# Substitutions in a minibinder against a helix-turn-helix protein

Our target is a helix-turn-helix domain-containing protein from Actinomycetes.

Here is its sequence: LAVAARPADVLGVLSARFAAVRDCSRVLAALGVESAAVDADEYAPYTSMFAGEPAGAQQFIDRLIGPVLRWDADRGTELLSTLRQFVDCNASPVRTARSMDVHTNTVLQRIDRVTSLLGDSWRDPEPFFRLSVAVRLEGLRRRFQPDR

And here is our starting binder: PTPFEIFDEGLEEFAEALEAGDVRAFARLLRRSERRFKEAGVNVSGEDLAFLFASMYDAEKELQ

The two are predicted to dock like this:
Amino acid sequence: LAVAARPADVLGVLSARFAAVRDCSRVLAALGVESAAVDADEYAPYTSMFAGEPAGAQQFIDRLIGPVLRWDADRGTELLSTLRQFVDCNASPVRTARSMDVHTNTVLQRIDRVTSLLGDSWRDPEPFFRLSVAVRLEGLRRRFQPDR
Amino acid sequence: PTPFEIFDEGLEEFAEALEAGDVRAFARLLRRSERRFKEAGVNVSGEDLAFLFASMYDAEKELQ
């Protein structure tokens, strides 16, 4: 057993994370994290990585496409839906325009707006991949908004 | 394949490894995914991939 934190501290961290995701324990076990001897400070990065807490995913979404979401909400535009189609069409403005039944210039103007909101690098391979995941996640979460 | 297609294939394997508790399959998935993304021009760490897989897995579970 590691000497650092007491077992109660470790259980508190794991319990808070596991309450949201019942299958997360298998991923922690796969990483070699065992419940009997886990030091909370040493393994905290792992628990945050695999916890099913909605705030983690929402923070990821907000960080990557928050400005786009706010623009659409403020102006009644369709930047998010255009981005979703743009991702699905392998970043082709022509294919995106066809899939949305709009002119290619409309897609180009929306992409220019996204660039003004997110900066010049969002279409680089790594940022674009992360954005693609964020756009898909936001779409899924919108479909299941509570009716309250 | 595009990076997102690579991600989608990896997500299926992630779900299988998670359900089975298969440590070796999980480790192989992360290492192979890092290589596949790098070959596709995207550098992502195994830790980043684990977060992204888990986030998408959780979101899809709420659909069911």
């Amino acid at each position: 057993l590691a000497v650092a934190a007491r077992p109660a501290d470790v259980l508190g961290v794991l319990s808070a994370r596991f309450a949201a995701v019942r299958d997360c324990s298998r991923v922690l076990a796969a990483l070699g994290v065992e419940s009997a001897a886990v030091d909370a400070d040493e393994y905290a990065p792992y628990t945050s990585m695999f916890a099913g807490e909605p705030a983690g995913a929402q923070q990821f979404i907000d960080r990557l496409i928050g400005p786009v979401l706010r623009w659409d909400a403020d102006r009644g535009t369709e930047l998010l839906s255009t981005l979703r189609q743009f991702v699905d069409c392998n970043a082709s403005p022509v294919r995106t325009a066809r899939s949305m039944d709009v002119h290619t210039n409309t897609v180009l103007q929306r992409i220019d707006r996204v660039t003004s909101l997110l900066g010049d690098s969002w279409r680089d391979p790594e940022p674009f991949f992360r954005l693609s995941v964020a756009v898909r996640l936001e779409g899924l979460r919108r479909r299941f908004q509570p009716d309250r | 394949p595009t990076p997102f297609e690579i991600f989608d294939e990896g997500l299926e394997e992630f779900a299988e490894a998670l359900e089975a508790g298969d440590v070796r399959a999980f480790a192989r998935l992360l290492r192979r995914s890092e290589r596949r993304f790098k070959e596709a021009g995207v550098n992502v760490s195994g830790e980043d991939l684990a977060f992204l897989f888990a986030s998408m897995y959780d979101a899809e579970k709420e659909l069911q």

Every structure and effect we discuss is a model's prediction, plausible but untested by experiment.

## Phenylalanine 7 to histidine, valine 42 to methionine

We begin with Phe7, in the binder's first helix, which rests against target Phe129 and Val133. Loop residue Val42 meets target Pro125, Glu126 and Phe129.

The predicted effect of this pair on binding is strongly negative. No reliable pose emerges, so we cannot assign blame, though polar histidine may suit that greasy patch poorly. The start remains our working design.

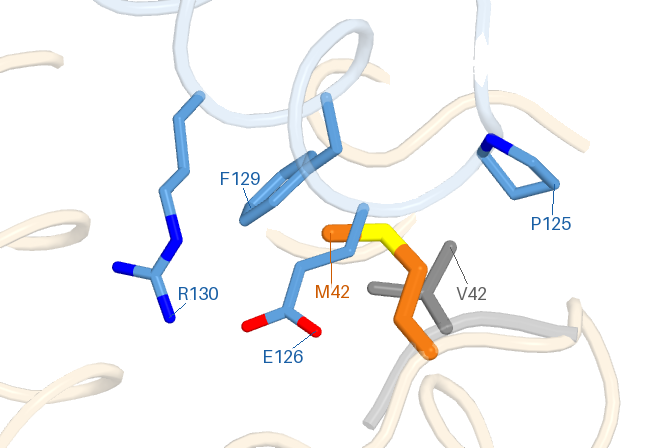
Valine 42 to methionine, overlaid on the earlier pose, with the old side chain gray, the new one orange, and target Pro125, Glu126, Phe129 and Arg130 blue. Here and below, any dashes link polar atoms that lie close in one sampled model; the text follows the consensus of the predictions, so the two can differ.

## Aspartate 48 to glutamate

Asp48, in the binder's third helix, forms a salt bridge with target Arg130.

Modeling suggests that, upon this substitution, the binder gains a great deal of affinity. Glu48 keeps the bridge and also packs against Arg130. The binder shifts, and its Asn43 now hydrogen-bonds to target Glu126 and Arg130. The extra methylene probably lets the charges pair while the loop settles into place. We keep it.

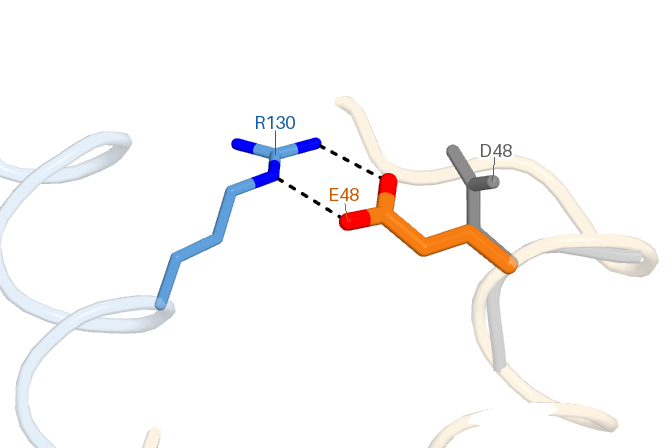
Aspartate 48 to glutamate beside target Arg130, with the old binder overlaid on the new pose.

## Phenylalanine 4 to asparagine, aspartate 58 to arginine

Phe4, in the first helix, touches target Val87, Ser132, Val133 and Arg136. Asp58, in the third, has no lasting target partner.

The thing to know about this pair is that it is predicted to strengthen the interaction. Asn4 only grazes the target, but Arg58 reaches target Glu53, and binder Val23 meets target Tyr43. Those gains may outweigh the lost ring, though we cannot credit either substitution alone. Both join the working design.

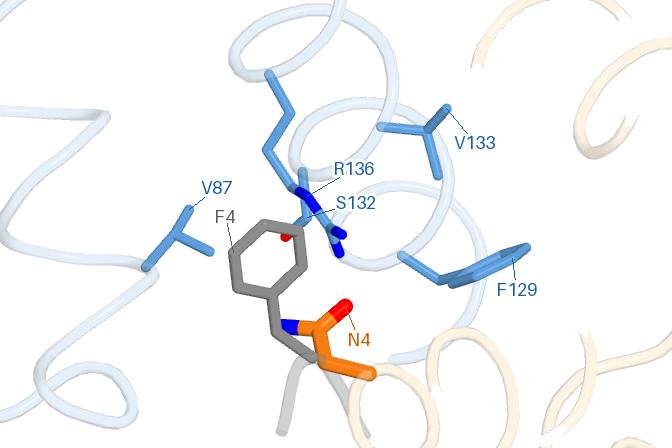
Phenylalanine 4 to asparagine, with target Val87, Phe129, Ser132, Val133 and Arg136.

## Valine 44 to tryptophan, glutamate 48 to tryptophan

In the working design, loop residue Val44 brushes target Arg130, the salt-bridge partner of binder Glu48.

The computed effect of these substitutions on binding is severely negative, and the model finds no convincing pose. Tryptophan cannot replace the negative charge, and the bulky rings may crowd the site. We drop both.

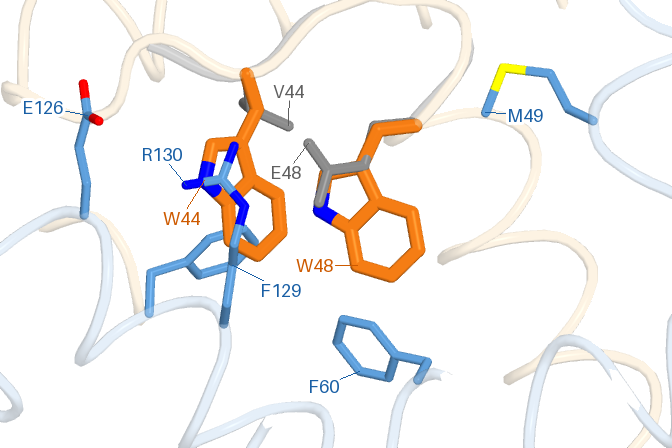
Valine 44 and glutamate 48 to tryptophan, overlaid on the earlier pose near target Met49, Phe60, Glu126, Phe129 and Arg130.

## Leucine 49 to tyrosine

Leu49 sits in the binder's third helix and makes no consistent contact with the target.

Modeling suggests that, with tyrosine here, the binder loses much of its affinity. Tyr49 finds no partner either, yet the pose moves. Binder Val44 gains target Phe129, while binder Phe26 leaves target Tyr46 and binder Asn43 loses a hydrogen bond to target Glu126. These changes hardly explain so large a loss; perhaps the ring disturbs the binder's own packing. Leucine stays.

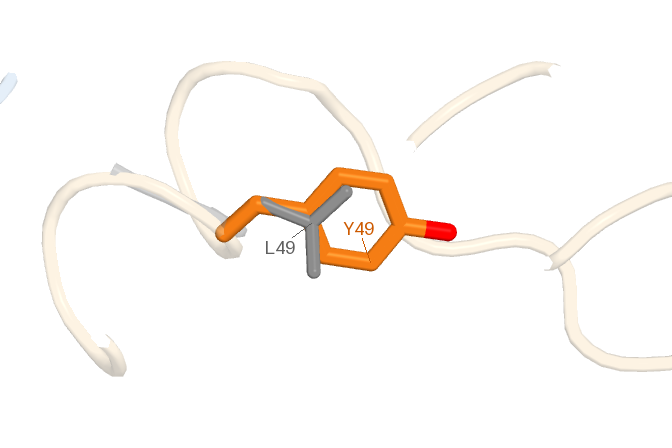
Leucine 49 to tyrosine, with no target residue near enough to show.

## Phenylalanine 26 to leucine, phenylalanine 37 to alanine, leucine 52 to methionine, leucine 63 to alanine

In the second helix, Phe26 touches target Tyr46, and Phe37 touches target Phe129. In the third, Leu52 meets target Phe60 and Phe129, and Leu63 meets target Leu140, Arg143 and Phe144.

The thing to know about this set is that it leaves the predicted interaction about the same. The shortened side chains lose most of their contact, but Met52 adds target Arg130 and Val133, and binder Val44 and Leu49 gain target Phe129. Gains and losses may cancel. We carry none forward.

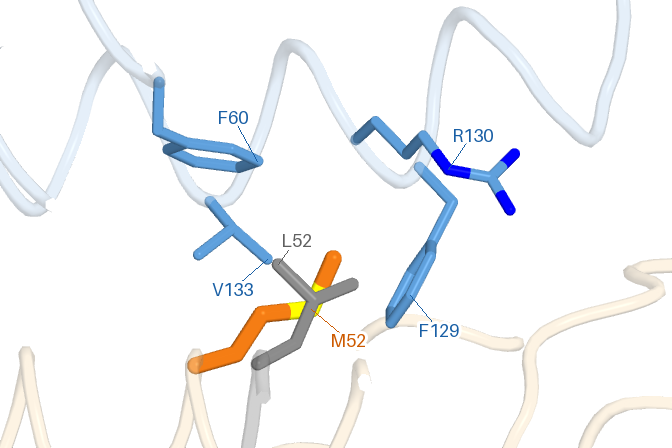
Leucine 52 to methionine among target Phe60, Phe129, Arg130 and Val133.

## Tyrosine 57 to serine, glutamine 64 to isoleucine

Neither Tyr57, in the binder's third helix, nor Gln64, at its tail, steadily touches the target.

The expected effect of this pair on binding is neutral. Ser57 remains unengaged and Ile64 only skims target Phe144, so presumably little is at stake. The working design stands.

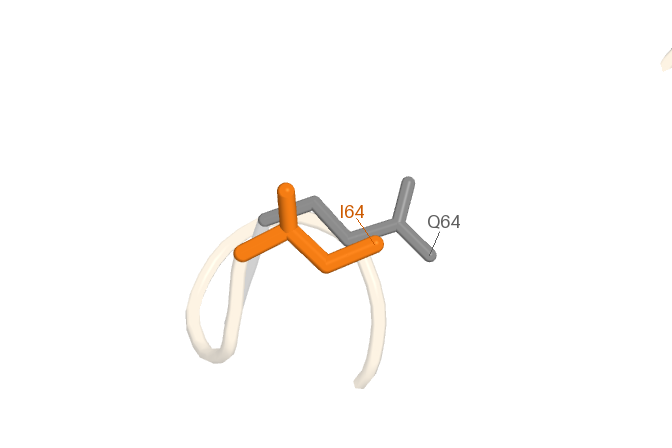
Glutamine 64 to isoleucine, with no target residue within drawing range.

## Phenylalanine 26 to leucine, phenylalanine 37 to methionine, glycine 46 to lysine, glutamate 62 to alanine

Binder Phe26 and Phe37 lie against target Tyr46 and Phe129, respectively. In the third helix, Gly46 has no regular partner, and Glu62 touches target Phe144.

Modeling suggests that, upon these substitutions, the binder gains affinity. Leu26 meets target Phe50, Lys46 reaches target Met49, and Met37 and Ala62 keep their predecessors' partners. Binder Asn4 also hydrogen-bonds to target Ser132. Better nonpolar packing is a plausible reason, but no single substitution is isolated. All four enter the working design.

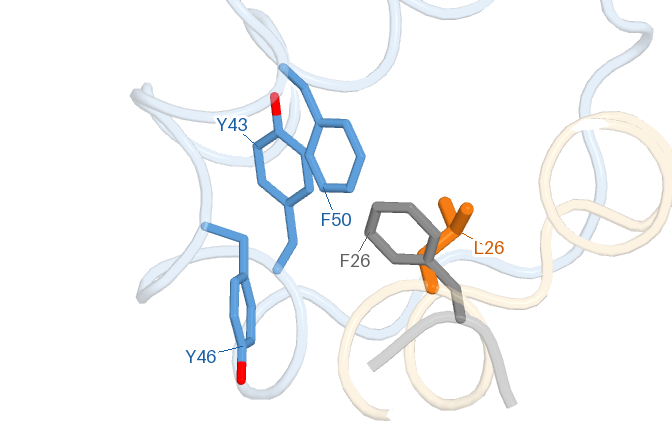
Phenylalanine 26 to leucine, with target Tyr43, Tyr46 and Phe50.

## Valine 23 to alanine, tyrosine 57 to tryptophan

Val23, in the second helix, now contacts target Val38 and Tyr43, and binder Tyr57 leans on target Leu31.

The thing to know about this pair is that it makes little difference to predicted binding. In a shifted pose, Ala23 makes only glancing contact and binder Leu18 leaves target Leu31. Perhaps in compensation, Trp57 finds target Phe50 and binder Ala54 finds target Met49. We keep neither substitution.

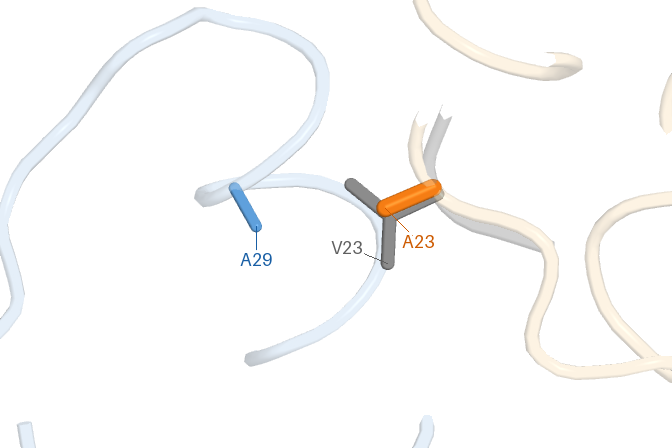
Valine 23 to alanine near target Ala29, with the old binder overlaid on the new pose.

## Phenylalanine 14 to glutamate

Phe14, in the binder's first helix, rests against target Phe50.

The modeled effect of this substitution on binding is neutral. Glu14 hydrogen-bonds to target Tyr46, which binder Leu26 and Ala50 now also touch. These contacts seem to make up for the lost aromatic packing. We stay with phenylalanine.

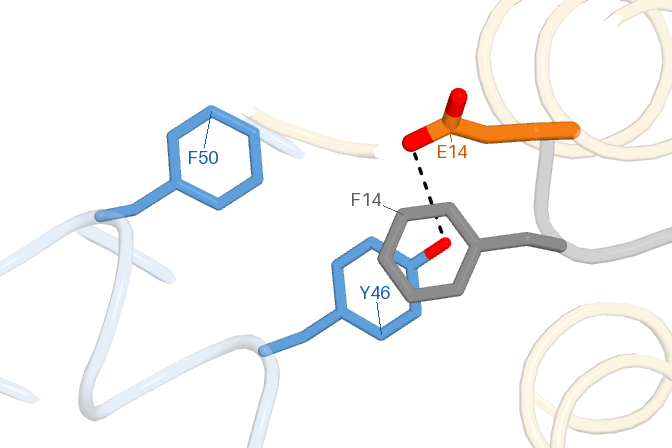
Phenylalanine 14 to glutamate beside target Tyr46 and Phe50.

## Alanine 27 to isoleucine, asparagine 43 to methionine

Ala27, in the second helix, touches target Tyr46. Loop residue Asn43 makes backbone hydrogen bonds to target Glu126 and Arg130.

Modeling suggests that this variant retains its affinity. Ile27 adds contact with target Glu42, and Met43 lies against target Glu126, without evident benefit. The backbone bonds survive, probably because they need no particular side chain. Neither substitution goes forward.

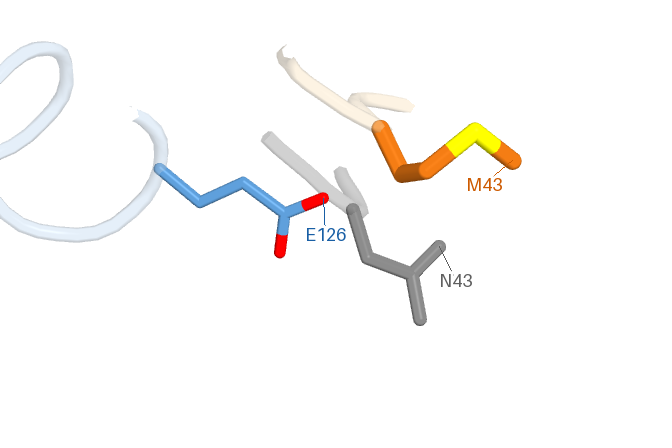
Asparagine 43 to methionine next to target Glu126.

## Proline 3 to methionine, glycine 41 to histidine

Pro3, early in the first helix, sits on target Phe129. Loop residue Gly41 grazes target Pro125 and Glu126.

The thing to know about this pair is that it is expected to leave binding much as it is. Met3 adds target Pro125, while His41 stays peripheral. As the pose shifts, binder Val44 gains target Phe129, but binder Asn4 and Leu18 lose target Ser132 and Leu31, respectively. It looks like an even trade, and we pass it over.

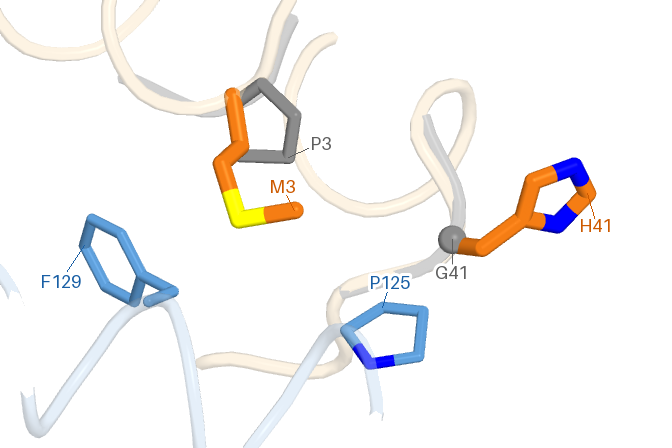
Proline 3 to methionine and glycine 41 to histidine near target Pro125 and Phe129, with the old binder overlaid on the new pose.

## Methionine 56 to glycine

Met56, in the binder's third helix, contacts target Val133, Arg136, Leu137 and Leu140.

The predicted effect of this substitution on binding is sharply negative. Gly56 scarcely reaches target Leu137, and a new contact between binder Val23 and target Tyr46 does not compensate. Removing the side chain likely leaves a hydrophobic gap, and glycine may also loosen the helix. Methionine stays.

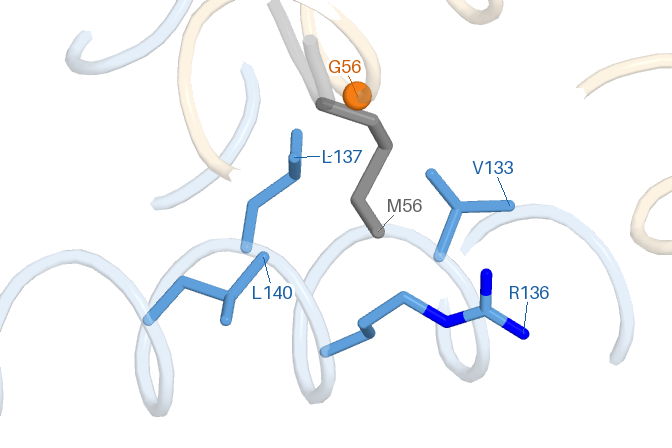
Methionine 56 to glycine, facing target Val133, Arg136, Leu137 and Leu140.

## Phenylalanine 7 to tryptophan, leucine 18 to isoleucine, glutamate 47 to threonine, tyrosine 57 to isoleucine

In the first helix, Phe7 covers target Phe129 and Val133, and Leu18 meets target Leu28, Leu31 and Val33. In the third, Glu47 touches target Met49, and Tyr57 touches target Leu31.

Modeling suggests that, upon these substitutions, the binder loses a great deal of affinity. Trp7 keeps the same partners and Thr47 meets target Tyr46, but Ile18 and Ile57 largely disengage. The pose shifts, and binder Pro3 and Asn4 lose target Phe129 and Ser132, respectively. The larger ring may displace the first helix, though the other substitutions could share responsibility. We discard the set.

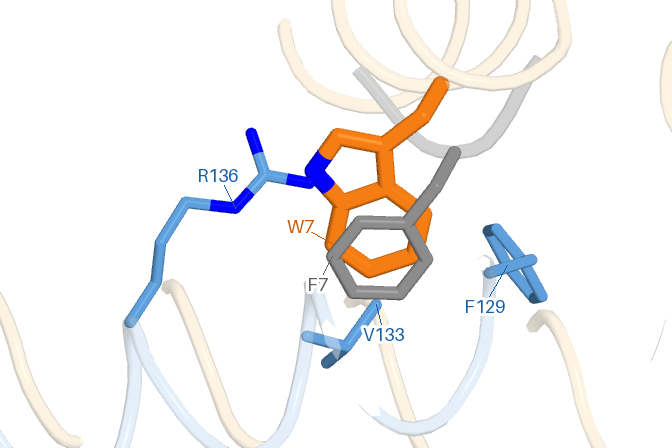
Phenylalanine 7 to tryptophan, with target Phe129, Val133 and Arg136.

## Leucine 26 to valine, asparagine 43 to lysine

Binder Leu26 touches target Phe50, while Asn43 holds the loop to target Glu126 and Arg130.

The thing to know about this pair is that it leaves computed affinity essentially alone. Val26 falls out of contact, suggesting that this packing is dispensable, and Lys43 preserves the backbone bonds. The working design is unchanged.

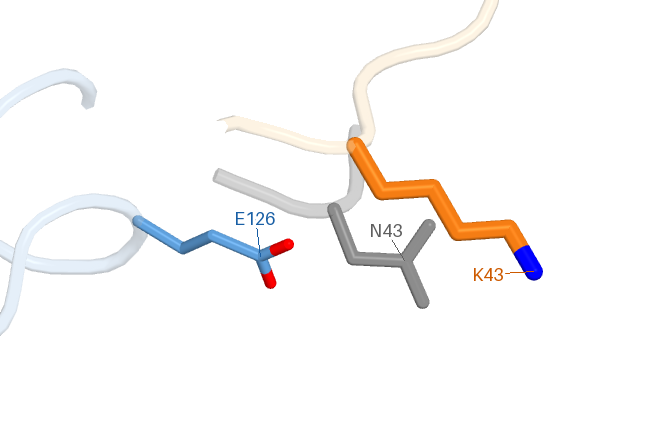
Asparagine 43 to lysine beside target Glu126.

## Leucine 18 to methionine, alanine 20 to tryptophan, asparagine 43 to histidine, glutamate 47 to histidine

Binder Leu18 meets target Leu28, Leu31 and Val33, and nearby Ala20 brushes target Ala36. Binder Asn43 supplies the loop's backbone bonds, and Glu47 touches target Met49.

The predicted effect of this set on binding is neutral. The pose moves, leaving Met18, Trp20 and His47 with little or no contact. His43 keeps the backbone bonds and adds a hydrogen bond to target Glu126, which may offset the losses. We adopt none of them.

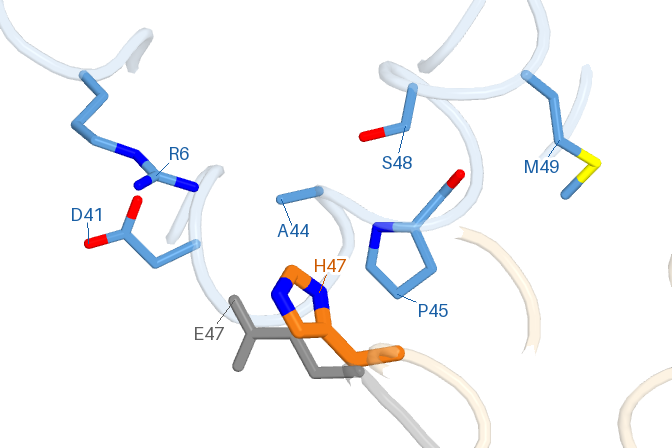
Glutamate 47 to histidine, with target residues including Ala44, Pro45, Ser48 and Met49.

## Arginine 31 to glutamate

Arg31, in the binder's second helix, hydrogen-bonds to target Tyr46.

Modeling suggests that, upon this charge reversal, the binder retains its affinity. Glu31 loses the contact, but binder Arg58 gains hydrogen bonds to the backbone of target Phe50 and Gly52, possibly making up the difference. We keep arginine.

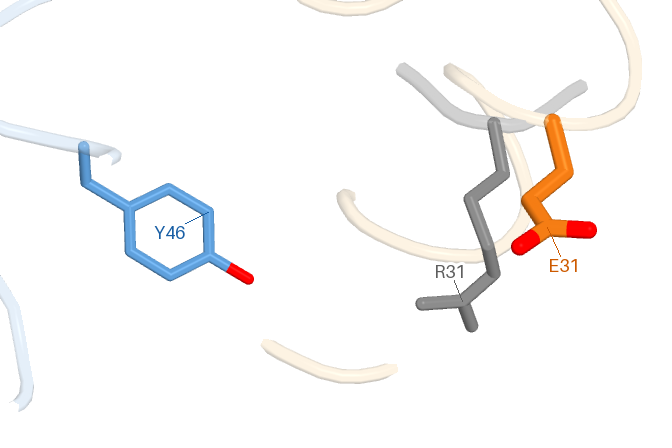
Arginine 31 to glutamate near target Tyr46.

## What this target wants from a binder

Our best design overall is the eighth variant: PTPNEIFDEGLEEFAEALEAGDVRALARLLRRSERRMKEAGVNVSKEELAFLFASMYRAEKALQ

It carries Asn4, Leu26, Met37, Lys46, Glu48, Arg58 and Ala62, and is predicted to bind far better than the start, through a confidently modeled interface.

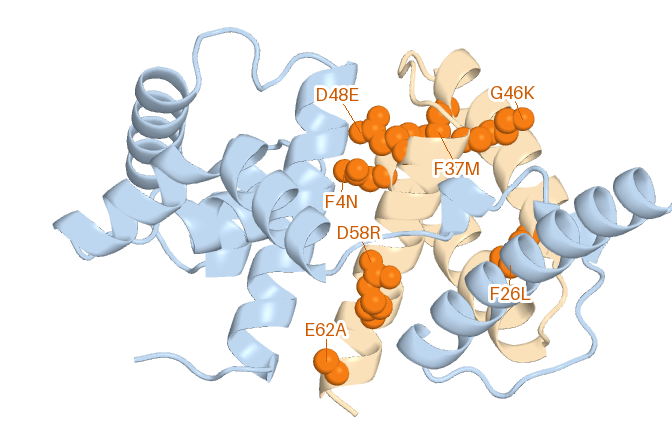
The final complex, with the target pale blue, the binder pale orange, and side chains that differ from the start as orange spheres.

The clearest lessons come from single substitutions. The predictions favor glutamate over aspartate at binder position 48, facing target Arg130. They also favor a substantial nonpolar side chain at 56, here methionine, against target Val133, Arg136, Leu137 and Leu140.

Around these anchors, the favored design covers target Phe129 with nonpolar residues, including Phe7, Val42 and Leu52, although none is tested alone. Binder position 43 bonds through its backbone and accepts varied side chains. Positions 14, 23, 26 and 31 also appear forgiving.

The predictions argue against glycine at 56, and against tyrosine at 49, even though that position lacks steady target contact. With less certainty, because these substitutions come in groups, they also disfavor histidine or tryptophan at 7, methionine at 42, and tryptophans at 44 and 48.